# Shaping a nanobody against a helical Fido domain surface

The most distinctive residue of this site is a glutamate on a helix, its carboxylate flanked by aspartates, leucines and a lysine. It belongs to the target, a Fido domain-containing protein from Alkalihalophilus, and the binder is a 119-residue nanobody. All structures and binding effects here are inferred by computation, not observed in experiments.

Target sequence, possibly a single domain of the protein: MQVKEYKPSSYNLDAYPILFELENHMRDTIFLNKKYYDPKDIPHVMTFSMLYLQLQKQYSKGNRAFSHLMLAFIEKSLPIRNKVCHMEEITEDEFDTLELCLKLVRIGIKNRDYKFNK

Starting nanobody: QVQLVESGGGLVQPGGSLRLSCAASGFDISLASMYWVRQAPGKGPEWLSHMSLLTIRIKYTDSVKGRFTISRDNAKNTLYLQMNSLKPDDTAVYYCVAKIELLGGAYYWGQGTQVTVSS

The two are predicted to dock like this:
Amino acid sequence: MQVKEYKPSSYNLDAYPILFELENHMRDTIFLNKKYYDPKDIPHVMTFSMLYLQLQKQYSKGNRAFSHLMLAFIEKSLPIRNKVCHMEEITEDEFDTLELCLKLVRIGIKNRDYKFNK
Amino acid sequence: QVQLVESGGGLVQPGGSLRLSCAASGFDISLASMYWVRQAPGKGPEWLSHMSLLTIRIKYTDSVKGRFTISRDNAKNTLYLQMNSLKPDDTAVYYCVAKIELLGGAYYWGQGTQVTVSS
């Protein structure tokens, strides 16, 4: 008797590396400049939404390590990340949103670290 | 202004090869999902190939798999379609298409380039 096999969507499979890299960039960026965070206020473990809220808080304080555009696409990625985590299939449009988000974040890190260390 | 200009089409014998180019302007090609689409006379459009923004997903329709290769050169802001082992059935107008999420996720089309495969 054969056991039923289940396979994830190829979009969801391809989304995981994007989300993994994105979350690590967000985490790294939160800790870049001690001016914008108090270690006592940072939870030991942060979900994607908690990372986003901390980045928004730092942006409100004047931190421009991520631009407003980058934060907007991180925000758009929240429901898509939640779908992946809940084993829900994402669409091509949702996958494209994640790809653009990561590309913008990569560009911003490269330019911000080099051009805007003031 | 977004603009896509295809070139490299022409007349070729069966079994021959062509490389199509699509020069993009008004946006950075590395920030878009790119497609090649063809339309033969009297037929609907056929979406041949897709290259996702980070190139994680590269897809081909069955009719061109193994014969056509999508690629891009970000420094030249140009998309390519290498077409090998061409058949008379490949005769069509070939379009470059961009989906640009920063501009609302709309699809932008080039004017097309004619490819004719015949003896």
């Amino acid at each position: 008797m054969q056991v039923k096999e289940y396979k994830p969507s190829s979009y969801n499979l391809d989304a995981y590396p994007i989300l993994f890299e994105l979350e690590n960039h967000m985490r790294d960026t939160i800790f870049l400049n001690k001016k914008y965070y108090d270690p006592k206020d940072i939870p030991h473990v942060m979900t994607f939404s908690m990372l986003y809220l901390q980045l928004q808080k730092q942006y409100s304080k004047g931190n421009r390590a991520f631009s407003h555009l980058m934060l907007a696409f991180i925000e758009k990625s929240l429901p898509i990340r939640n779908k992946v985590c809940h084993m829900e299939e994402i669409t091509e449009d949702e996958f494209d949103t994640l790809e653009l988000c990561l590309k913008l974040v990569r560009i911003g890190i490269k330019n911000r670290d080099y051009k805007f260390n003031k | 202004q977004v603009q896509l200009v295809e070139s490299g089409g022409g007349l070729v014998q069966p079994g021959g090869s062509l490389r199509l180019s699509c020069a993009a302007s008004g946006f950075d090609i590395s920030l878009a999902s790119m497609y090649w689409v063809r339309q033969a006379p009297g037929k609907g459009p056929e979406w041949l190939s897709h290259m996702s923004l980070l190139t994680i997903r590269i897809k081909y329709t069955d009719s061109v798999k193994g014969r056509f290769t999508i690629s891009r050169d970000n420094a030249k802001n140009t998309l390519y379609l290498q077409m090998n082992s061409l058949k008379p059935d490949d005769t069509a107008v070939y379009y470059c298409v961009a989906k640009i999420e920063l501009l609302g996720g709309a699809y932008y089309w080039g004017q097309g380039t004619q490819v004719t495969v015949s003896s």

Numbering runs sequentially along each chain, with no antibody scheme. The glutamate is target Glu99, and the nanobody's CDR2 sits against it. Substitutions are always in the binder, and each variant is compared with the template, the best design up to that point.

## 1. L53V + L102Y

Binder Leu53 in CDR2 lies against target Glu99, Leu100 and Lys103, with a backbone hydrogen bond to Glu99. Binder Leu102 in CDR3 rests on target Leu69, Phe73 and Leu100. With valine and tyrosine in their places, predicted binding is reduced, and no reliable pose emerges. Valine may reach too little of the helix, or tyrosine may crowd the nonpolar patch.

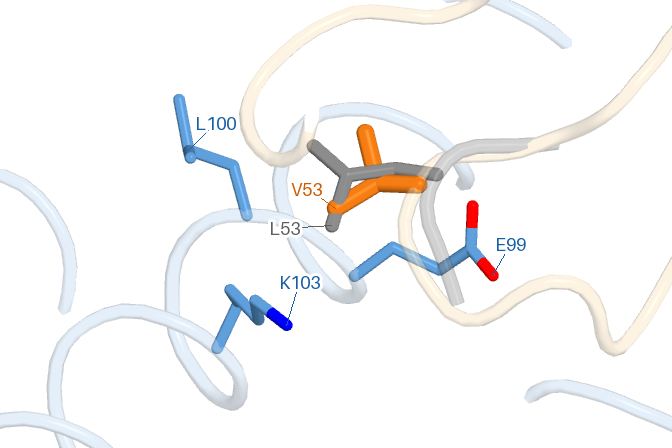
L53V beside target Glu99, Leu100 and Lys103, with the old side chain gray, the new one orange and the target's residues blue. Dashes in these pictures mark polar contacts in a single prediction; the discussion ignores those that don't recur across predictions.

## 2. L54R + E101L

In CDR2, Leu54 touches target Glu99, Leu102 and Lys103, and its backbone also bonds to Glu99. In CDR3, Glu101 contacts target Leu100. This pair is computed to be strongly unfavorable, leaving the binder's placement uncertain. Arginine could be repelled by target Lys103 and Arg106, though the loss of binder Glu101's polar group may also matter.

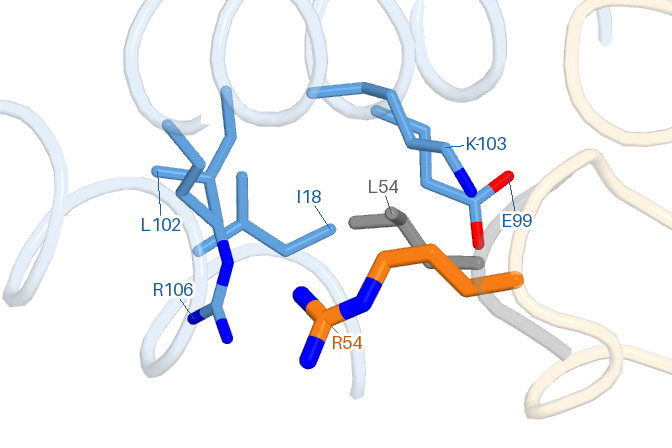
L54R with target Ile18, Glu99, Leu102, Lys103 and Arg106.

## 3. S52T + L102R

Binder Ser52 in CDR2 hydrogen-bonds to target Glu99, while binder Leu102 covers the nonpolar patch. The modelled interaction gets much weaker, with no dependable structure to inspect. Putting a charge against leucines and phenylalanine is usually costly, but threonine's extra methyl could interfere too.

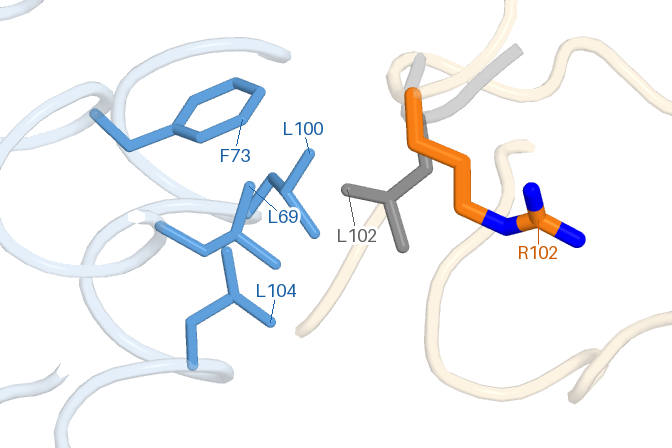
L102R, superimposed on the template's pose, with target Leu69, Phe73, Leu100 and Leu104.

## 4. L53Q + R57S

Binder Leu53 supplies nonpolar contact along the helix. Arg57, also in CDR2, hydrogen-bonds to target Ser10, lies against Tyr11 and Phe95, and forms a salt bridge with Asp14. By the model, this variant is far less likely to bind, and it finds no convincing position. Glutamine may suit target Leu100 poorly, and serine may be too short to replace arginine's contacts.

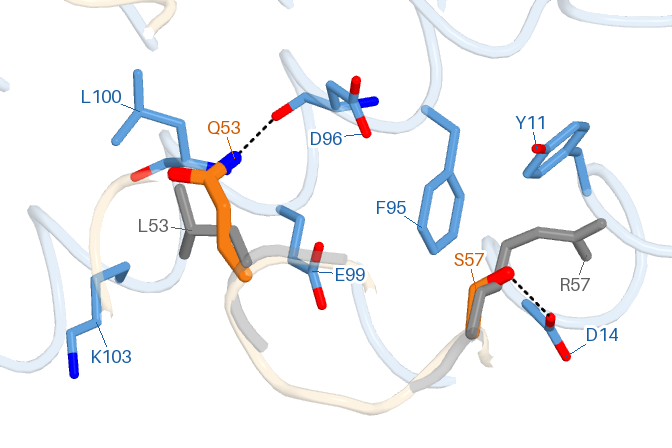
R57S and L53Q with target Tyr11, Asp14, Phe95, Glu99 and Leu100.

## 5. I56R

Binder Ile56 in CDR2 nestles against target Asp14, Ile18 and Phe95. Arginine here sharply reduces predicted binding. The pose is unresolved, but a plausible reading is that this partly nonpolar spot cannot accommodate a long, charged side chain, even with acids nearby.

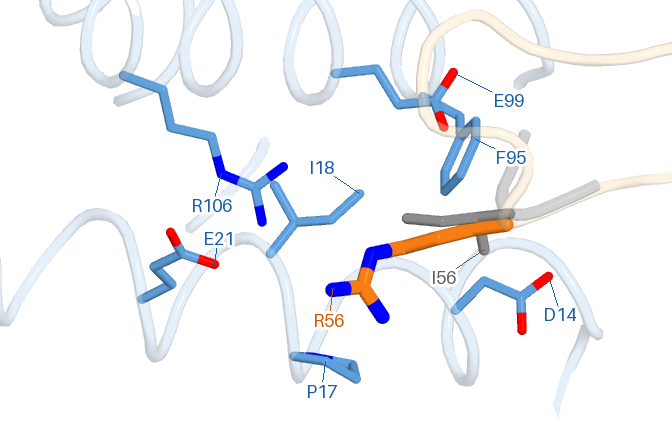
I56R among target Asp14, Ile18, Glu21, Phe95 and Glu99.

## 6. L31M + L54Q

Binder Leu31 in CDR1 and Leu54 both lean on target Lys103, and the latter also meets target Glu99 and Leu102. The computed effect is very unfavorable, and no trustworthy complex forms. Glutamine may be a poor partner for the hydrocarbon parts of those side chains, although methionine's share of the loss is unknown.

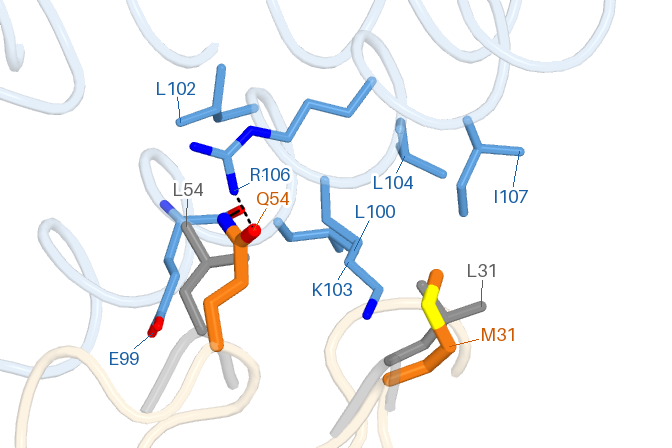
L54Q and L31M with target Glu99, Leu100, Leu102 and Lys103.

## 7. L53I

Binder Leu53, against target Glu99, Leu100 and Lys103, becomes its isomer. Predicted binding is improved, and this variant becomes the template.

Ile53 keeps the same partners and the backbone bond. Around it, binder Leu31 gains contact with target Leu100 and binder Leu54 with target Ile18, while binder Ile56 leaves target Phe95. Moving the branch point while keeping leucine's volume may let the loop settle more snugly.

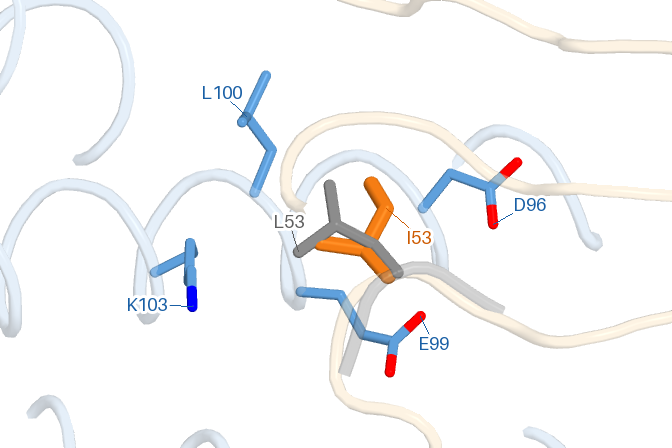
L53I with target Asp96, Glu99, Leu100 and Lys103.

## 8. S30L + K99R

Ser30 in CDR1 only grazes target Lys103, whereas binder Lys99 in CDR3 forms salt bridges with target Asp93 and Asp96. The modelled interaction weakens greatly, and the docking becomes uncertain. Arginine retains the charge, so its bulkier tip or the added leucine may be responsible.

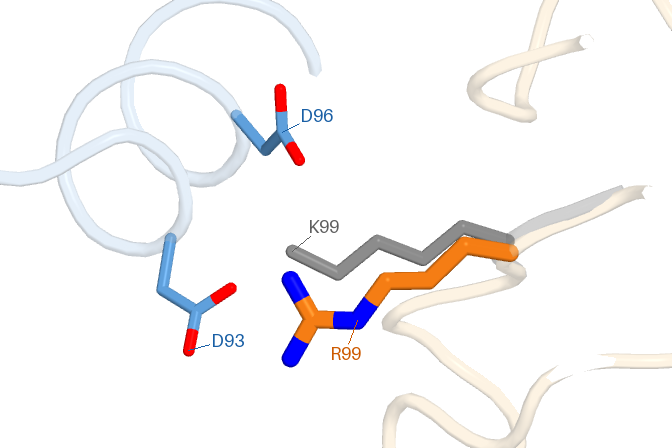
K99R, overlaid on the template's pose, with target Asp93 and Asp96.

## 9. I56A

In this template, binder Ile56 touches target Asp14 and Ile18. Trimming it to alanine is computed to be unfavorable. Ala56 merely brushes target Asp14, Phe95 and Glu99, so it probably gives up packing without offering a polar interaction in return.

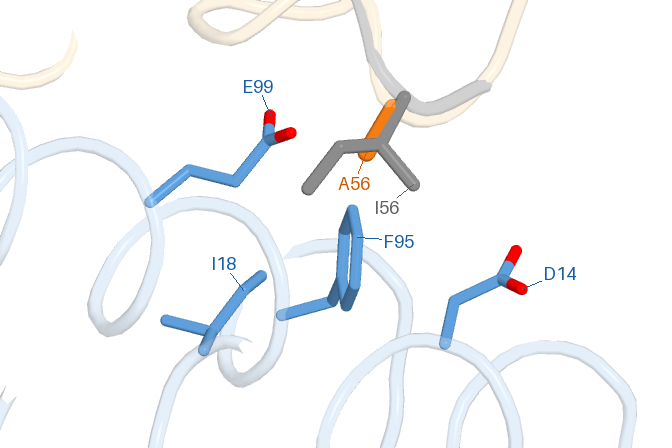
I56A with target Asp14, Ile18, Phe95 and Glu99.

## 10. T55G + E101Y

Thr55 in CDR2 hardly reaches target Glu99. Binder Glu101 hydrogen-bonds to target Thr97 and touches Leu100, but sits close to the like-charged Asp96. The modelled interaction gets stronger, and both substitutions enter the template.

Tyr101 hydrogen-bonds to target Asp93 and Asp96 and lies against the latter, while Gly55 remains peripheral. Binder Ile53 trades target Lys103 for Asp96, and binder Lys99 loses its salt bridge to that aspartate. Replacing charge repulsion with hydrogen bonding is an attractive explanation, but glycine's backbone freedom could contribute too.

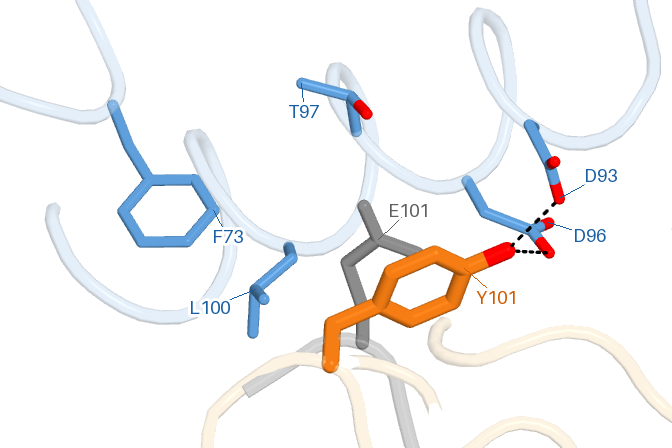
E101Y with target Phe73, Asp93, Asp96, Thr97 and Leu100.

## 11. Y101N

Binder Tyr101, bonded to target Asp93 and Asp96, gives way to a smaller polar residue. By the model, the variant is less likely to bind. Asn101 touches only target Leu100, and binder Leu102 loses target Leu69, although binder Lys99 regains its salt bridge to target Asp96. Neutrality alone seems insufficient: tyrosine's reach and ring surface probably count.

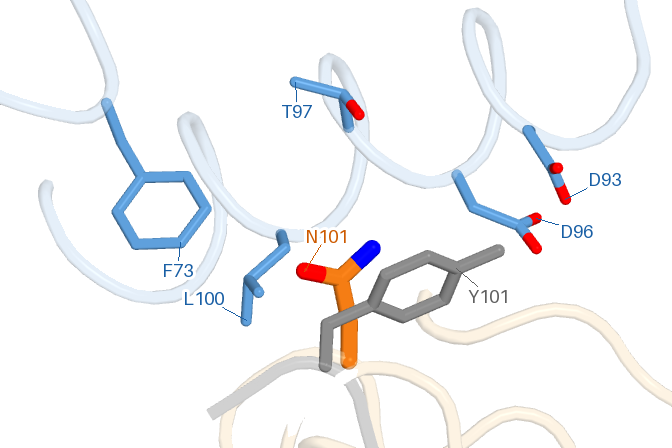
Y101N with target Asp93, Asp96, Thr97 and Leu100.

## 12. L54W

Binder Leu54 fits among target Ile18, Glu99, Leu102 and Lys103. With tryptophan, predicted binding falls steeply.

Trp54 still bonds to target Glu99 and reaches Arg106, but no longer packs against Ile18 or Leu102. Binder Ile56 also loses target Ile18, and binder Arg57 its bond to the backbone of target Ser10. New hydrogen bonds appear from binder Ser30 and His50 to target Lys103 and Glu92, respectively. The large ring probably displaces CDR2 at a cost those bonds cannot repay.

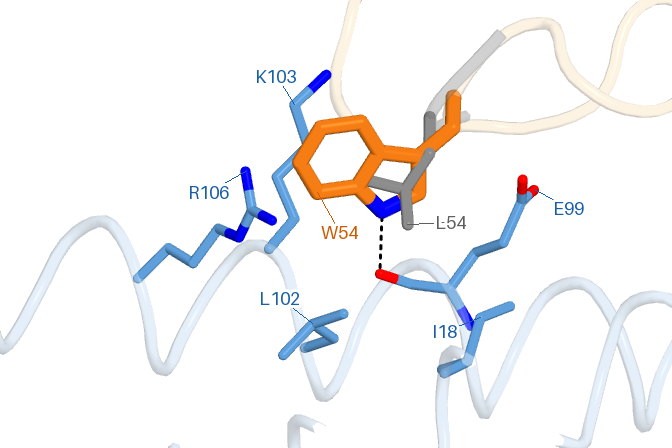
L54W with target Ile18, Glu99, Leu102, Lys103 and Arg106.

## 13. S52E + I56R

Binder Ser52 hydrogen-bonds to target Glu99, and Ile56 contacts target Asp14 and Ile18. Introducing charges at both is computed to be highly unfavorable, with no credible pose. Glu52 would probably repel target Glu99, but I56R caused a large predicted loss alone and could account for this one.

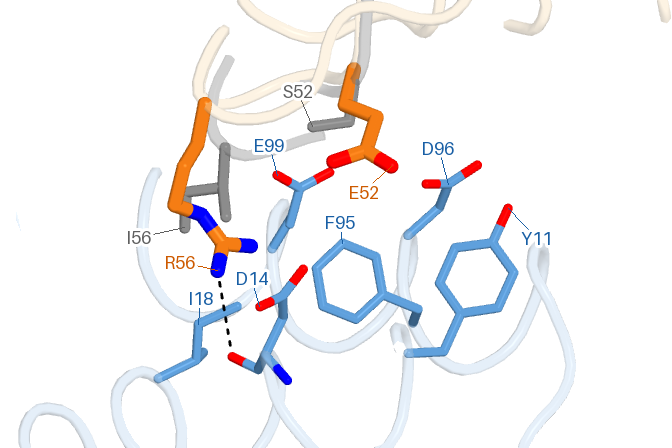
I56R and S52E with target Asp14, Ile18, Phe95, Asp96 and Glu99.

## 14. I56T + R57N

Binder Ile56 lies against target Asp14 and Ile18, while Arg57 spans target Ser10, Tyr11, Asp14 and Phe95. With threonine and asparagine, the model makes binding more likely, and this becomes the template.

Thr56 hydrogen-bonds to target Glu99. Asn57 bonds to target Ser10 and Asp14 and keeps both aromatic contacts, despite giving up the salt bridge. Binder His50 gains bonds to target Glu92 and Asp96, and binder Tyr35 packs against Glu92, while binder Tyr101 loses its bond to Asp96. Compact polar groups may let CDR2 sit closer, though neither substitution can be credited separately.

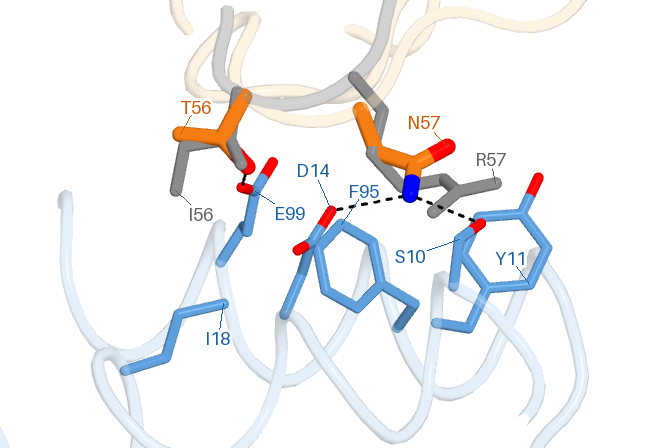
R57N and I56T with target Ser10, Tyr11, Asp14, Phe95 and Glu99.

## 15. S30E

Binder Ser30 makes only glancing contact with target Lys103. Glutamate leaves predicted binding essentially unchanged, so the template keeps serine. Glu30 does lie against the lysine and form a salt bridge, but at the rim such a pair may barely repay the water and mobility it gives up.

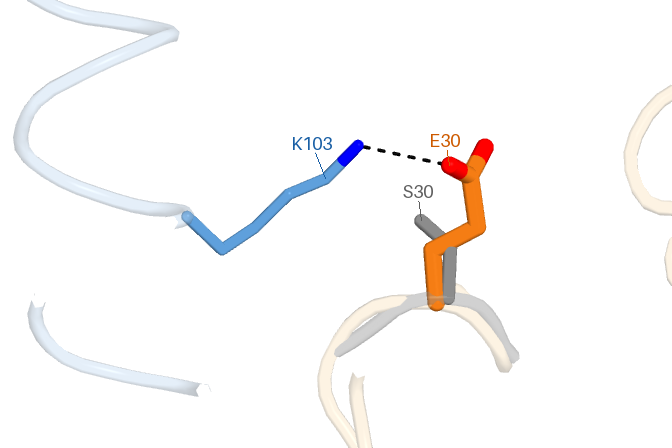
S30E beside target Lys103.

## 16. Y35P + Y101R

Tyr35 in CDR1 touches and hydrogen-bonds to target Glu92. Binder Tyr101 now bonds to target Asp93 and lies over Asp96 and Leu100. The modelled interaction becomes far weaker.

Pro35 makes no lasting contact. Arg101 forms a salt bridge with target Asp93, bonds to Thr97 and touches Leu100, and binder Ser30 gains a bond to target Lys103. Proline removes a link to target Glu92 and may distort the binder's strand, so arginine's own effect stays unclear.

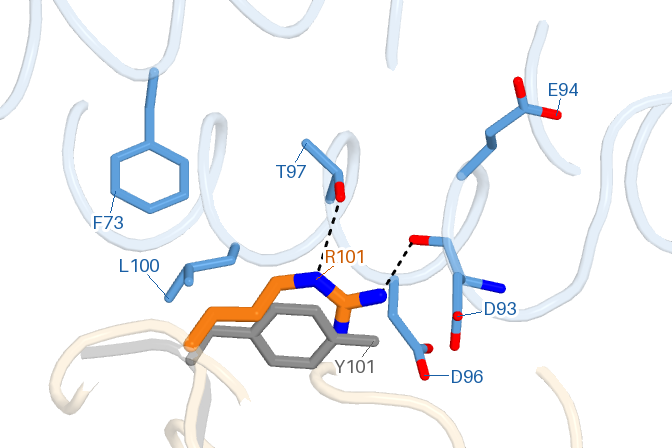
Y101R with target Asp93, Asp96, Thr97 and Leu100.

## 17. T56I + Y101E

Binder Thr56, bonded to target Glu99, and Tyr101, bonded to target Asp93, revert to their starting identities. Predicted binding is reduced.

Ile56 meets target Ile18 and Phe95, and binder Leu54 regains Ile18. Glu101 lies against target Phe73 and Leu100 and forms a salt bridge with Lys76. However, binder Ser33 and His50 lose their bonds to target Asp96, and His50 also releases Glu92. Thinning the network around the target's acids probably outweighs the new contacts.

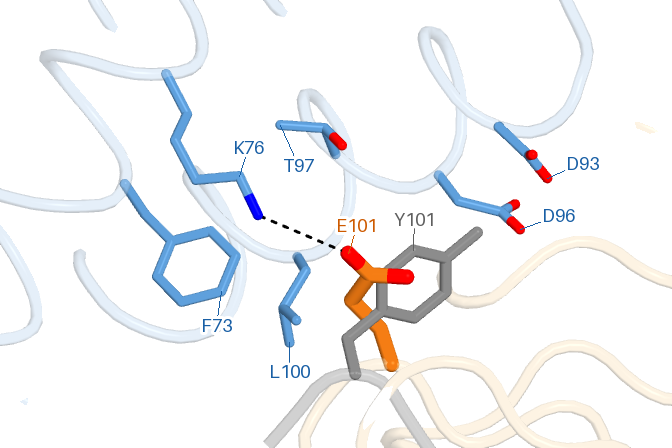
Y101E with target Phe73, Lys76, Asp93, Asp96 and Leu100.

## The resulting design and what the target wants

The best design overall is variant 14, carrying L53I + T55G + I56T + R57N + E101Y. Its predicted binding is much improved over the start, and its interface is modelled with confidence.

Final nanobody: QVQLVESGGGLVQPGGSLRLSCAASGFDISLASMYWVRQAPGKGPEWLSHMSILGTNIKYTDSVKGRFTISRDNAKNTLYLQMNSLKPDDTAVYYCVAKIYLLGGAYYWGQGTQVTVSS

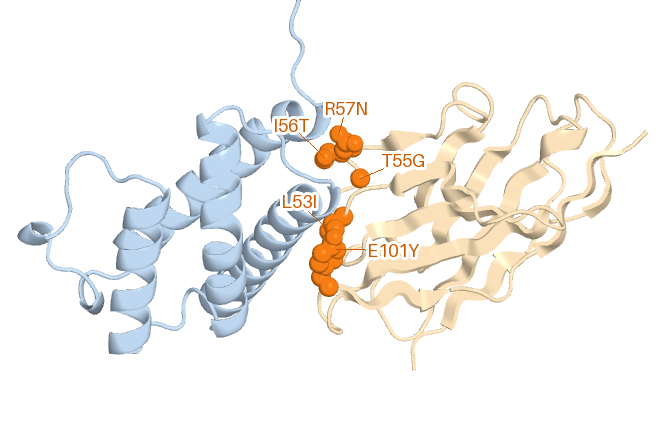
The whole final complex, with the target pale blue, the binder pale orange and side chains that differ from the start as orange spheres.

The predictions favor surrounding the target's acidic helix face with hydrogen-bond donors, most of them neutral. Target Glu99 is held by binder Ser52, Thr56 and the backbone of residues 53 and 54. Target Glu92, Asp93 and Asp96 are served by binder Ser33, Tyr35, His50, Lys99 and Tyr101, where tyrosine is preferred to asparagine. Binder Asn57 bonds to target Ser10 and Asp14 and lies against Tyr11 and Phe95, with binder Lys59 also engaging Ser10 and Tyr11.

Alongside that network, the model favors medium-sized aliphatic side chains: binder Ile53 against target Leu100, binder Leu31 and Leu54 against target Lys103, and binder Leu102 over target Leu69, Phe73 and Leu100.

The clearest things to avoid in the binder are tryptophan at 54 and arginine or alanine at 56. Paired substitutions suggest, less firmly, avoiding proline at 35, acids at 52 and 101, and polar or charged residues at 53, 54 and 102. An extra salt bridge from position 30 brings no clear predicted gain, so fit around the acidic helix appears to matter more than added charge pairs.